The target, a thioredoxin family protein from Candidatus Lokiarchaeota: MDQTNEKLKVDIYVPLDACACEWDKFINRVFETLTPYLNFIDYNTKNLNSEEAYNLNLHGKCVVIEGKKVISASYLLKNEITNILKEKGLI

The starting minibinder: DREFRELREELLGHPEASEEEREIARDALRFLREEVERQRRRRGLSRAELASAIFRGASRRLRRLARREGYDREDVHEIFDQAFYRVFLAQ

In silico complex, binder last:
Amino acid sequence: MDQTNEKLKVDIYVPLDACACEWDKFINRVFETLTPYLNFIDYNTKNLNSEEAYNLNLHGKCVVIEGKKVISASYLLKNEITNILKEKGLI
Amino acid sequence: DREFRELREELLGHPEASEEEREIARDALRFLREEVERQRRRRGLSRAELASAIFRGASRRLRRLARREGYDREDVHEIFDQAFYRVFLAQ
Repeated sequence: MDQTNEKLKVDIYVPLDACACEWDKFINRVFETLTPYLNFIDYNTKNLNSEEAYNLNLHGKCVVIEGKKVISASYLLKNEITNILKEKGLI
Repeated sequence: DREFRELREELLGHPEASEEEREIARDALRFLREEVERQRRRRGLSRAELASAIFRGASRRLRRLARREGYDREDVHEIFDQAFYRVFLAQ
């Protein structure tokens, strides 16, 4: 039970096919925020220019938590992550 | 209305927000609210068409202001998209 379930799914959407200079600042901010919590997080970097992103109506660089909650403003991310981890009892 | 007031508190009252991030969020929410009111008077638009028109109108106004004020371009994009997502991806 305990080990099978409990990493928070975090998808990071950036335009991977564009120059990294257009998205590296954002992804660095995201990873700095996620680093203290990586034991609880299953993250993936995904292409913003993809069918998956289009189907989620994503318009720009963002983080999608559990396929549901979309966060693009970097300064919100820590509290969003920690609130969900607290709700799950992981912190 | 109530949704914009709650969004204002979430984005502007956030403990991690810098002063510039608060200014950007304030302007983003103002332009979004104004554009929602303007576009609601139009008829014959699908929900997707309405959302796109609001995005384009409000984001253009914010970018014009951002150039005058010297706001960081990355922060403008991140914060505008966040405000837009809260308005249009919230249930």

The site took in the target's helical residues K25, F26 and R29, a mostly loop stretch from L56 to C62, and a strand and loop (K69 to A73) leading into a helix bearing S74, Y75, L76 and N79. The binder laid its fourth helix across this surface, while its first two helices and the loop between them gathered around target Y75.

The structures and all effects on binding were computational predictions, not measurements. Each round made substitutions in the best binder so far, the reference.

Round 1 changed D to S at position 75 and E to Y at position 78. Against the target, this variant gave a large predicted loss in affinity. In the binder's fourth helix, both acids had formed salt bridges with target R29, and E78 had also packed against target F26 and hydrogen-bonded to S72 and S74. The variant could not be placed reliably, plausibly because neither replacement offered the arginine a countercharge.

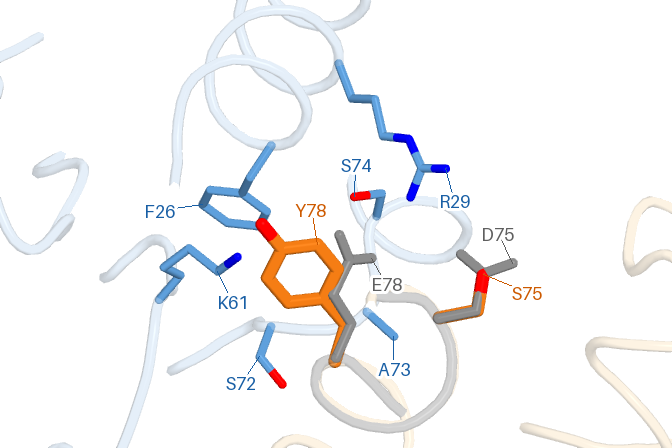
E to Y at position 78 and D to S at position 75, laid onto the earlier pose, with old side chains gray, new ones orange, and target F26, R29, K61 and S72 to S74 blue. In every panel, a dashed line is a polar contact in that particular model; the text follows the consensus of the predictions, so the two can differ.

Round 2 changed E to Q at position 21 and Y to H at position 85. Predicted affinity rose far above the reference, and both substitutions were carried forward. In the second helix, binder Q21 lay against target Y75 as the glutamate had. In the fourth, binder H85 kept the tyrosine's contact with target V70 but gave up its packing with L58 and S72 and its hydrogen bonds to the H59 and G60 backbone. Binder D72 gained a salt bridge to target R29, and binder E74 settled against target K25 and F26. That adjustment may have helped, but the local contacts did not explain the gain.

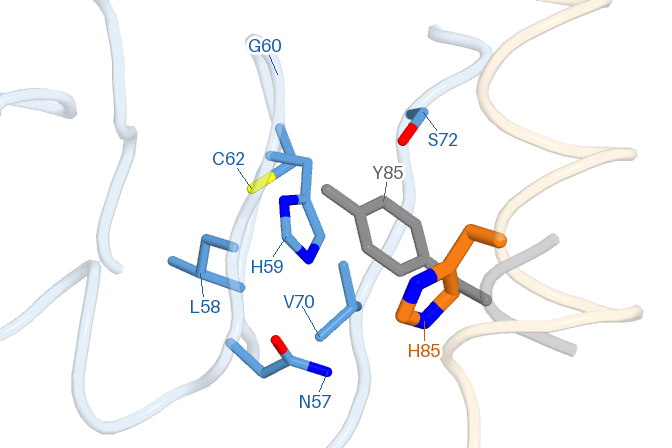
Y to H at position 85, with target N57 to G60, C62, V70 and S72.

Round 3 tried H to F at position 14 and I to W at position 79. Modelled binding seemed far weaker than for the reference. Binder H14, in the first loop, had touched target Y75, L76 and N79, while binder I79 met the same tyrosine from the fourth helix. No dependable pose emerged; two larger rings may have overcrowded that corner.

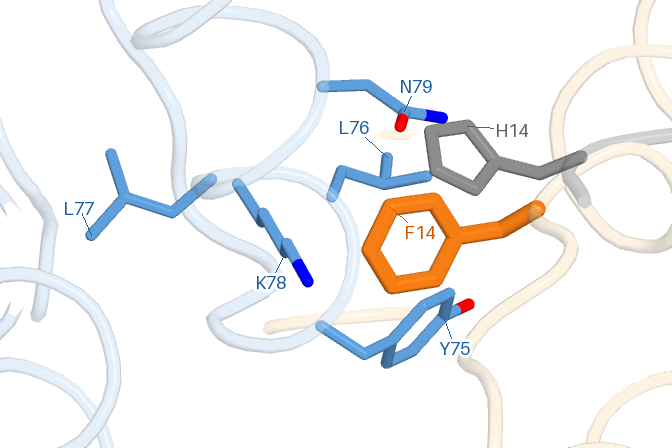
H to F at position 14, with target Y75 to N79.

Round 4 combined E to L at position 78 with Q to Y at position 82. The computed result was a large loss in affinity. Binder E78 had held target R29 and S74, and binder Q82 had hydrogen-bonded to the backbone of target S72 and A73. The model found no convincing arrangement, perhaps because leucine cannot make those polar contacts and tyrosine has a very different shape from glutamine.

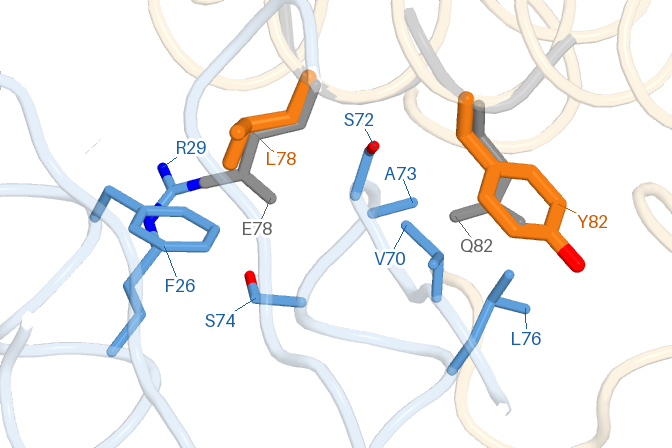
Q to Y at position 82 and E to L at position 78, laid onto the earlier pose, with target F26, R29 and S72 to S74.

Round 5 changed Q to M at position 21 and D to E at position 72. Expected affinity sank far below the reference. The methionine still met target Y75, but the loop residue at binder position 72 lost its salt bridge to target R29 and found no lasting partner. Contacts with target L76 and K25 also went elsewhere. Since the charge was unchanged, side-chain length may have mattered.

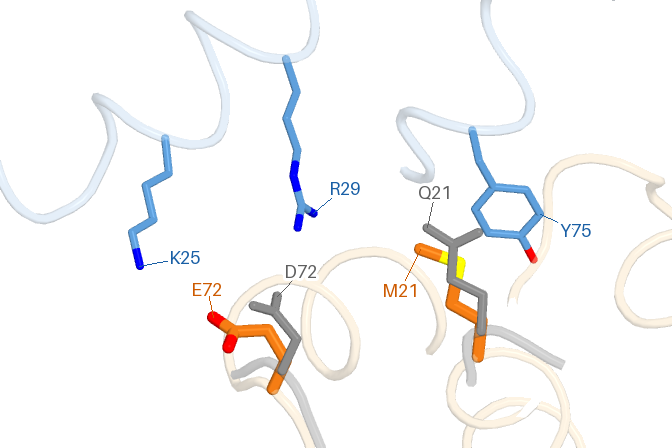
Q to M at position 21 and D to E at position 72, with target K25, R29 and Y75.

Round 6 introduced H to E at position 77 and L to I at position 89. Binding was predicted to be stronger, and this variant became the reference. Binder H77, in the fourth helix, had lacked a steady partner, whereas E77 formed a salt bridge with target K61. Near the binder's C terminus, residue 89 shifted from target H59 to N57. The new charge pair was an appealing explanation, though it was not tested alone.

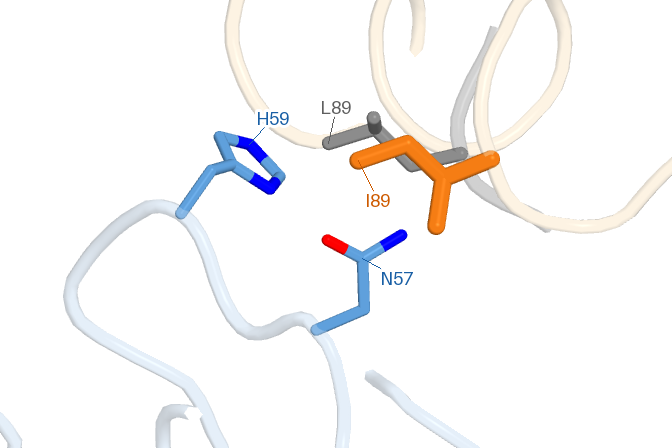
L to I at position 89, with target N57 and H59.

Round 7 paired I to N at position 79 with D to S at position 81. The variant showed a predicted loss in affinity. Binder N79 replaced hydrophobic packing against target Y75 with a hydrogen bond. Further along the helix, binder D81 had contacted target H59, while S81 only grazed target G60, K61 and S72. Binder L11 also lost its backbone hydrogen bond to target Y75. The new polar contact apparently did not repay these losses.

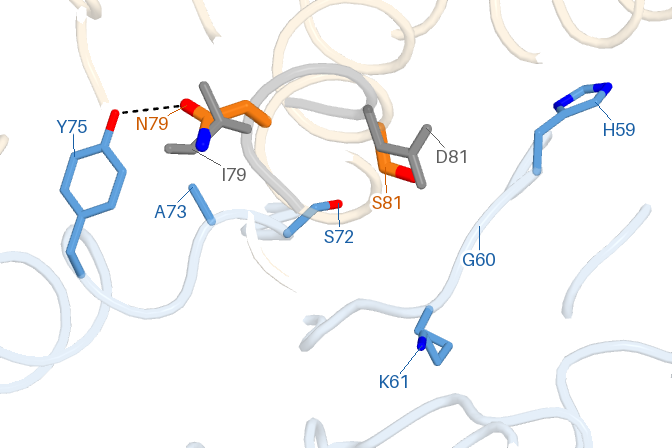
D to S at position 81 and I to N at position 79, with target H59 to K61, S72, A73 and Y75.

Round 8 changed D to E at position 81 and Q to S at position 82. Computed affinity fell below the reference. The longer binder E81 reached further, hydrogen-bonding to target H59 and the G60 backbone. Binder S82, however, hardly reached target S72, A73 and L76, and the glutamine's hydrogen bonds were gone, which may have outweighed the gains next door.

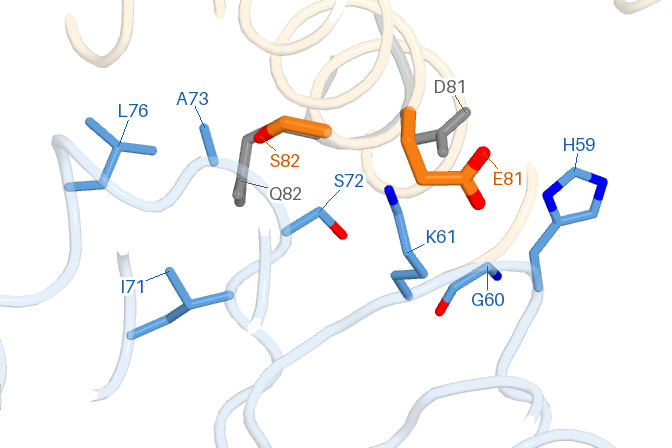
Q to S at position 82 and D to E at position 81, with target H59 to K61, I71 to A73 and L76.

Round 9 tried H to N at position 14 and Q to E at position 21. Modelled binding seemed weaker than for the reference. Binder N14 kept target Y75 and L76 but lost N79, and the restored binder E21 still lay against target Y75. Binder E74 also stopped packing against target F26 and R29. Either the missing ring or the returning charge could have been responsible.

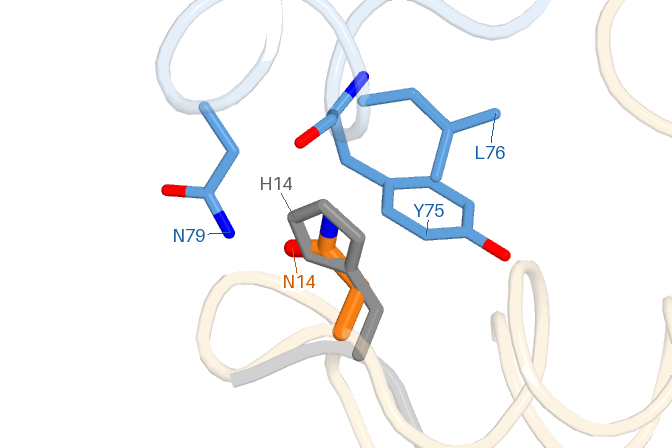
H to N at position 14, with target Y75, L76 and N79.

Round 10 combined D to E at position 75 with Q to V at position 82. The prediction was a large loss in affinity, with no trustworthy pose. Binder D75 had paired with target R29, and glutamate at least kept that charge. Valine had no amide to offer the backbone of target S72 and A73, and its branched side chain generally suits helices poorly.

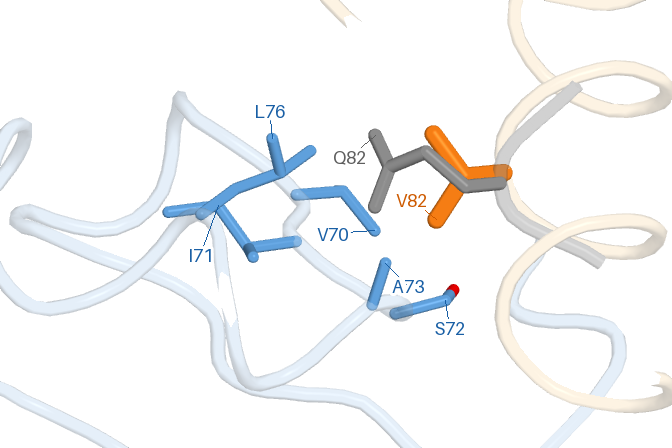
Q to V at position 82, laid onto the earlier pose, with target V70 to A73 and L76.

Round 11 changed E to R at position 78 and D to H at position 81. Predicted affinity dropped far below the reference. The binder's E78 had bridged to target R29 and its D81 had rested against target H59, but the variant's placement was too uncertain to read. Reversing the charge beside the target's arginine probably turned attraction into repulsion.

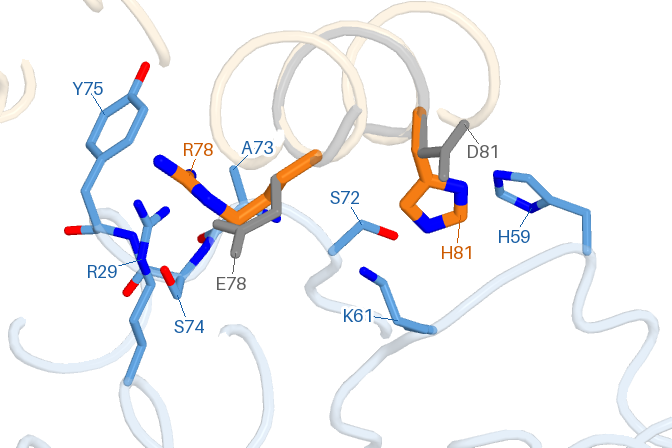
E to R at position 78 and D to H at position 81, laid onto the earlier pose, with target R29, H59, K61 and S72 to Y75.

Round 12 introduced A to V at position 17 and D to L at position 72, both in loops. Computed binding looked much weaker. Binder V17 touched target Y75 as alanine had, while binder L72 merely brushed target R29, the aspartate's former partner. Binder E74 switched its salt bridge from target K61 to K25 and left F26, suggesting a disturbed charge network.

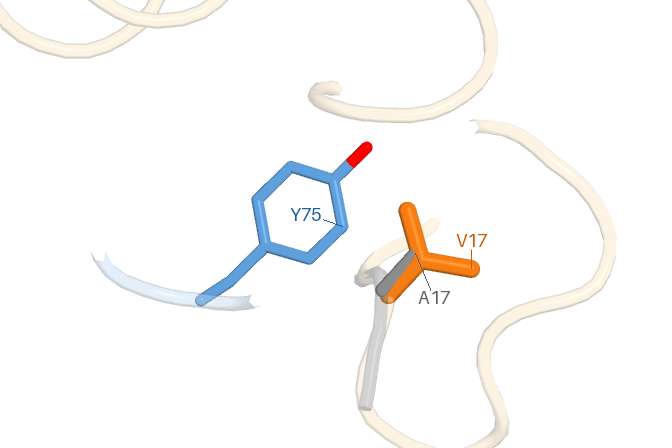
A to V at position 17, with target Y75.

Round 13 changed A to F at position 17 and D to E at position 72. This variant gave a large predicted loss in affinity. Binder F17 reached target L76 as well as Y75, but binder L11 and H14 lost their hold on that tyrosine, as though displaced by the ring. Binder E72 again failed to keep the bridge to target R29.

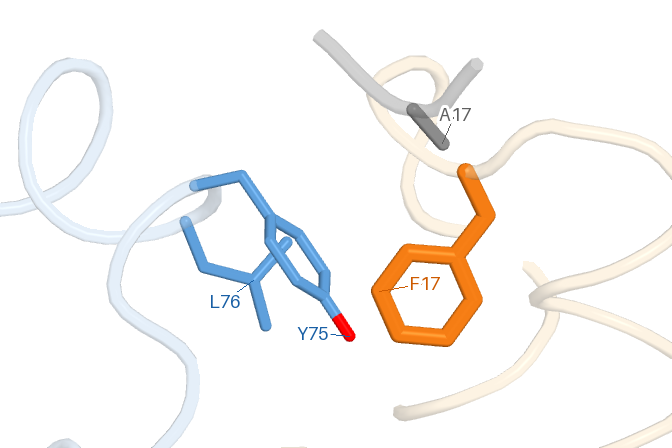
A to F at position 17, with target Y75 and L76.

Round 14 paired Q to Y at position 21 with Q to I at position 82. Expected affinity sank far below the reference. Binder Q21 had flanked target Y75, and binder Q82 had bonded to the backbone of target S72 and A73. The complex could not be modelled with confidence; isoleucine's inability to supply those bonds was one likely reason.

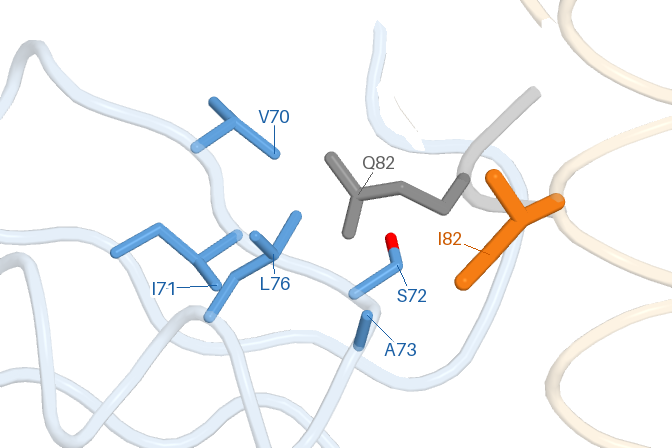
Q to I at position 82, with target V70 to A73 and L76.

Round 15 tried E to Y at position 74 and Q to N at position 82. Modelled binding seemed far weaker. Early in the fourth helix, binder Y74 kept only target K25, losing F26, R29 and the salt bridge to K61. Binder N82 preserved the hydrogen bonds to target S72 and A73 but fell short of L76. Keeping the amide was apparently not enough in this pairing.

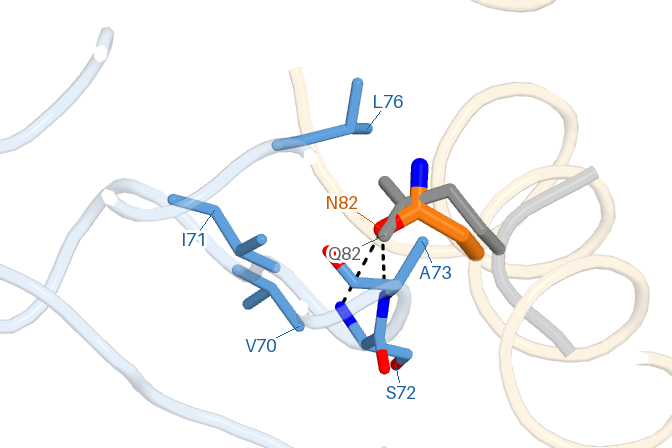
Q to N at position 82, with target V70 to A73 and L76.

Round 16 changed E to D at position 16 and I to L at position 89. Predicted affinity was essentially unchanged, and the reference stayed. Either acid at binder loop position 16 only skimmed target Y75 and N79, while binder residue 89 moved from target N57 back to H59. This tolerance hinted that the gain in round 6 owed more to binder E77.

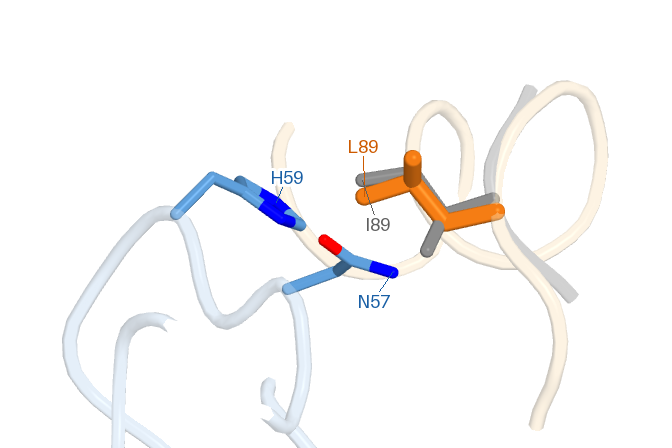
I to L at position 89, with target N57 and H59.

Round 17 changed E to F at position 16 and I to H at position 89. Computed affinity fell below the reference. Binder F16 now lay against target K78, which the glutamate had scarcely reached, and binder H89 kept the contact with target N57. The contacts did not explain the decline.

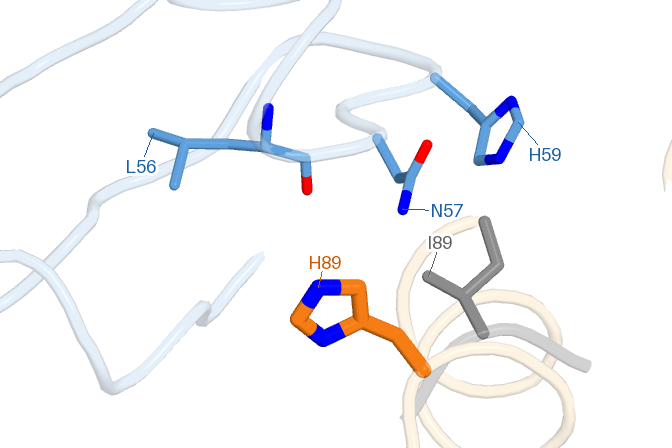
I to H at position 89, with target L56, N57 and H59.

Round 18 introduced F to L at position 31 and D to N at position 81. Modelled binding seemed stronger, and both substitutions were kept. Binder position 31, in the second helix, had no steady target contact either way, so any effect was presumably indirect. Binder residue 81 moved from target H59 to G60, while binder F55 gained packing against target H59 and binder H85 bonded to its backbone. Binder H14 also regained a hydrogen bond to target N79. Together the substitutions may have seated the binder better against the target's loop.

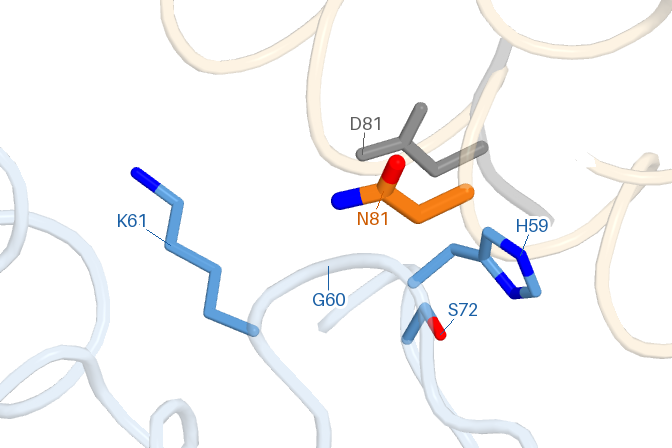
D to N at position 81, with target H59, G60, K61 and S72.

Round 19 combined H to S at position 14 with E to M at position 77. The variant showed a predicted loss in affinity. Binder S14 kept target Y75 but lost L76 and N79, and the uncharged binder M77 could not bridge to target K61. Contacts with target H59 and G60 also lapsed, so both substitutions could have contributed.

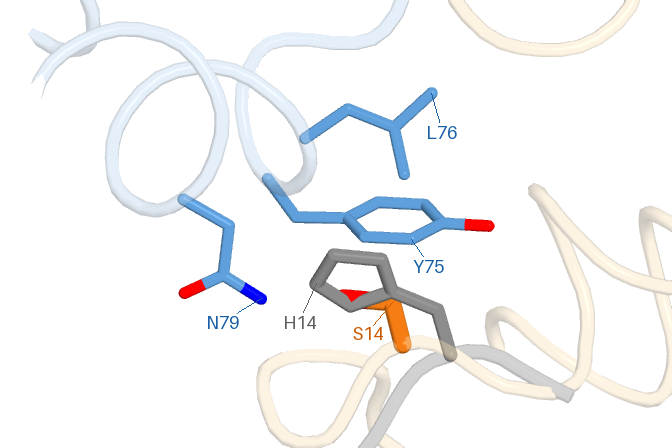
H to S at position 14, with target Y75, L76 and N79.

The best design came from round 18 and was predicted to bind far better than the start. It carried Q21, L31, E77, N81, H85 and I89.

Its sequence: DREFRELREELLGHPEASEEQREIARDALRLLREEVERQRRRRGLSRAELASAIFRGASRRLRRLARREGYDREDVEEIFNQAFHRVFIAQ

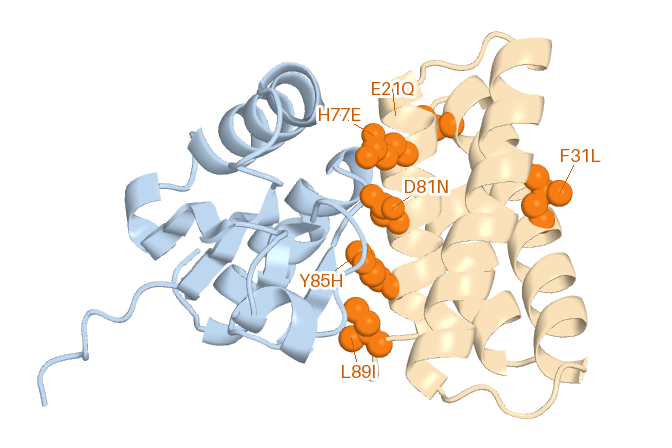
The final complex, with the target pale blue, the binder pale orange and side chains that differ from the start as orange spheres.

Because substitutions came in pairs, preferences at single positions remained inferences. The predictions favored an acidic patch on and just before the binder's fourth helix, with D72, D75 and E78 facing target R29, and binder E74 and E77 facing target K61. They favored glutamine at binder position 82, able both to bond to the backbone of target S72 and A73 and to reach L76. Modest polar side chains, binder N81 and H85, suited the target's loop around G60, and either isoleucine or leucine served at binder position 89. Around target Y75, they favored keeping binder L11, H14, a small A17, a neutral Q21 and an aliphatic I79. They disfavored variants that removed, reversed or lengthened the acids of the patch, replaced binder Q82 or H14, or added bulk around the target's tyrosine.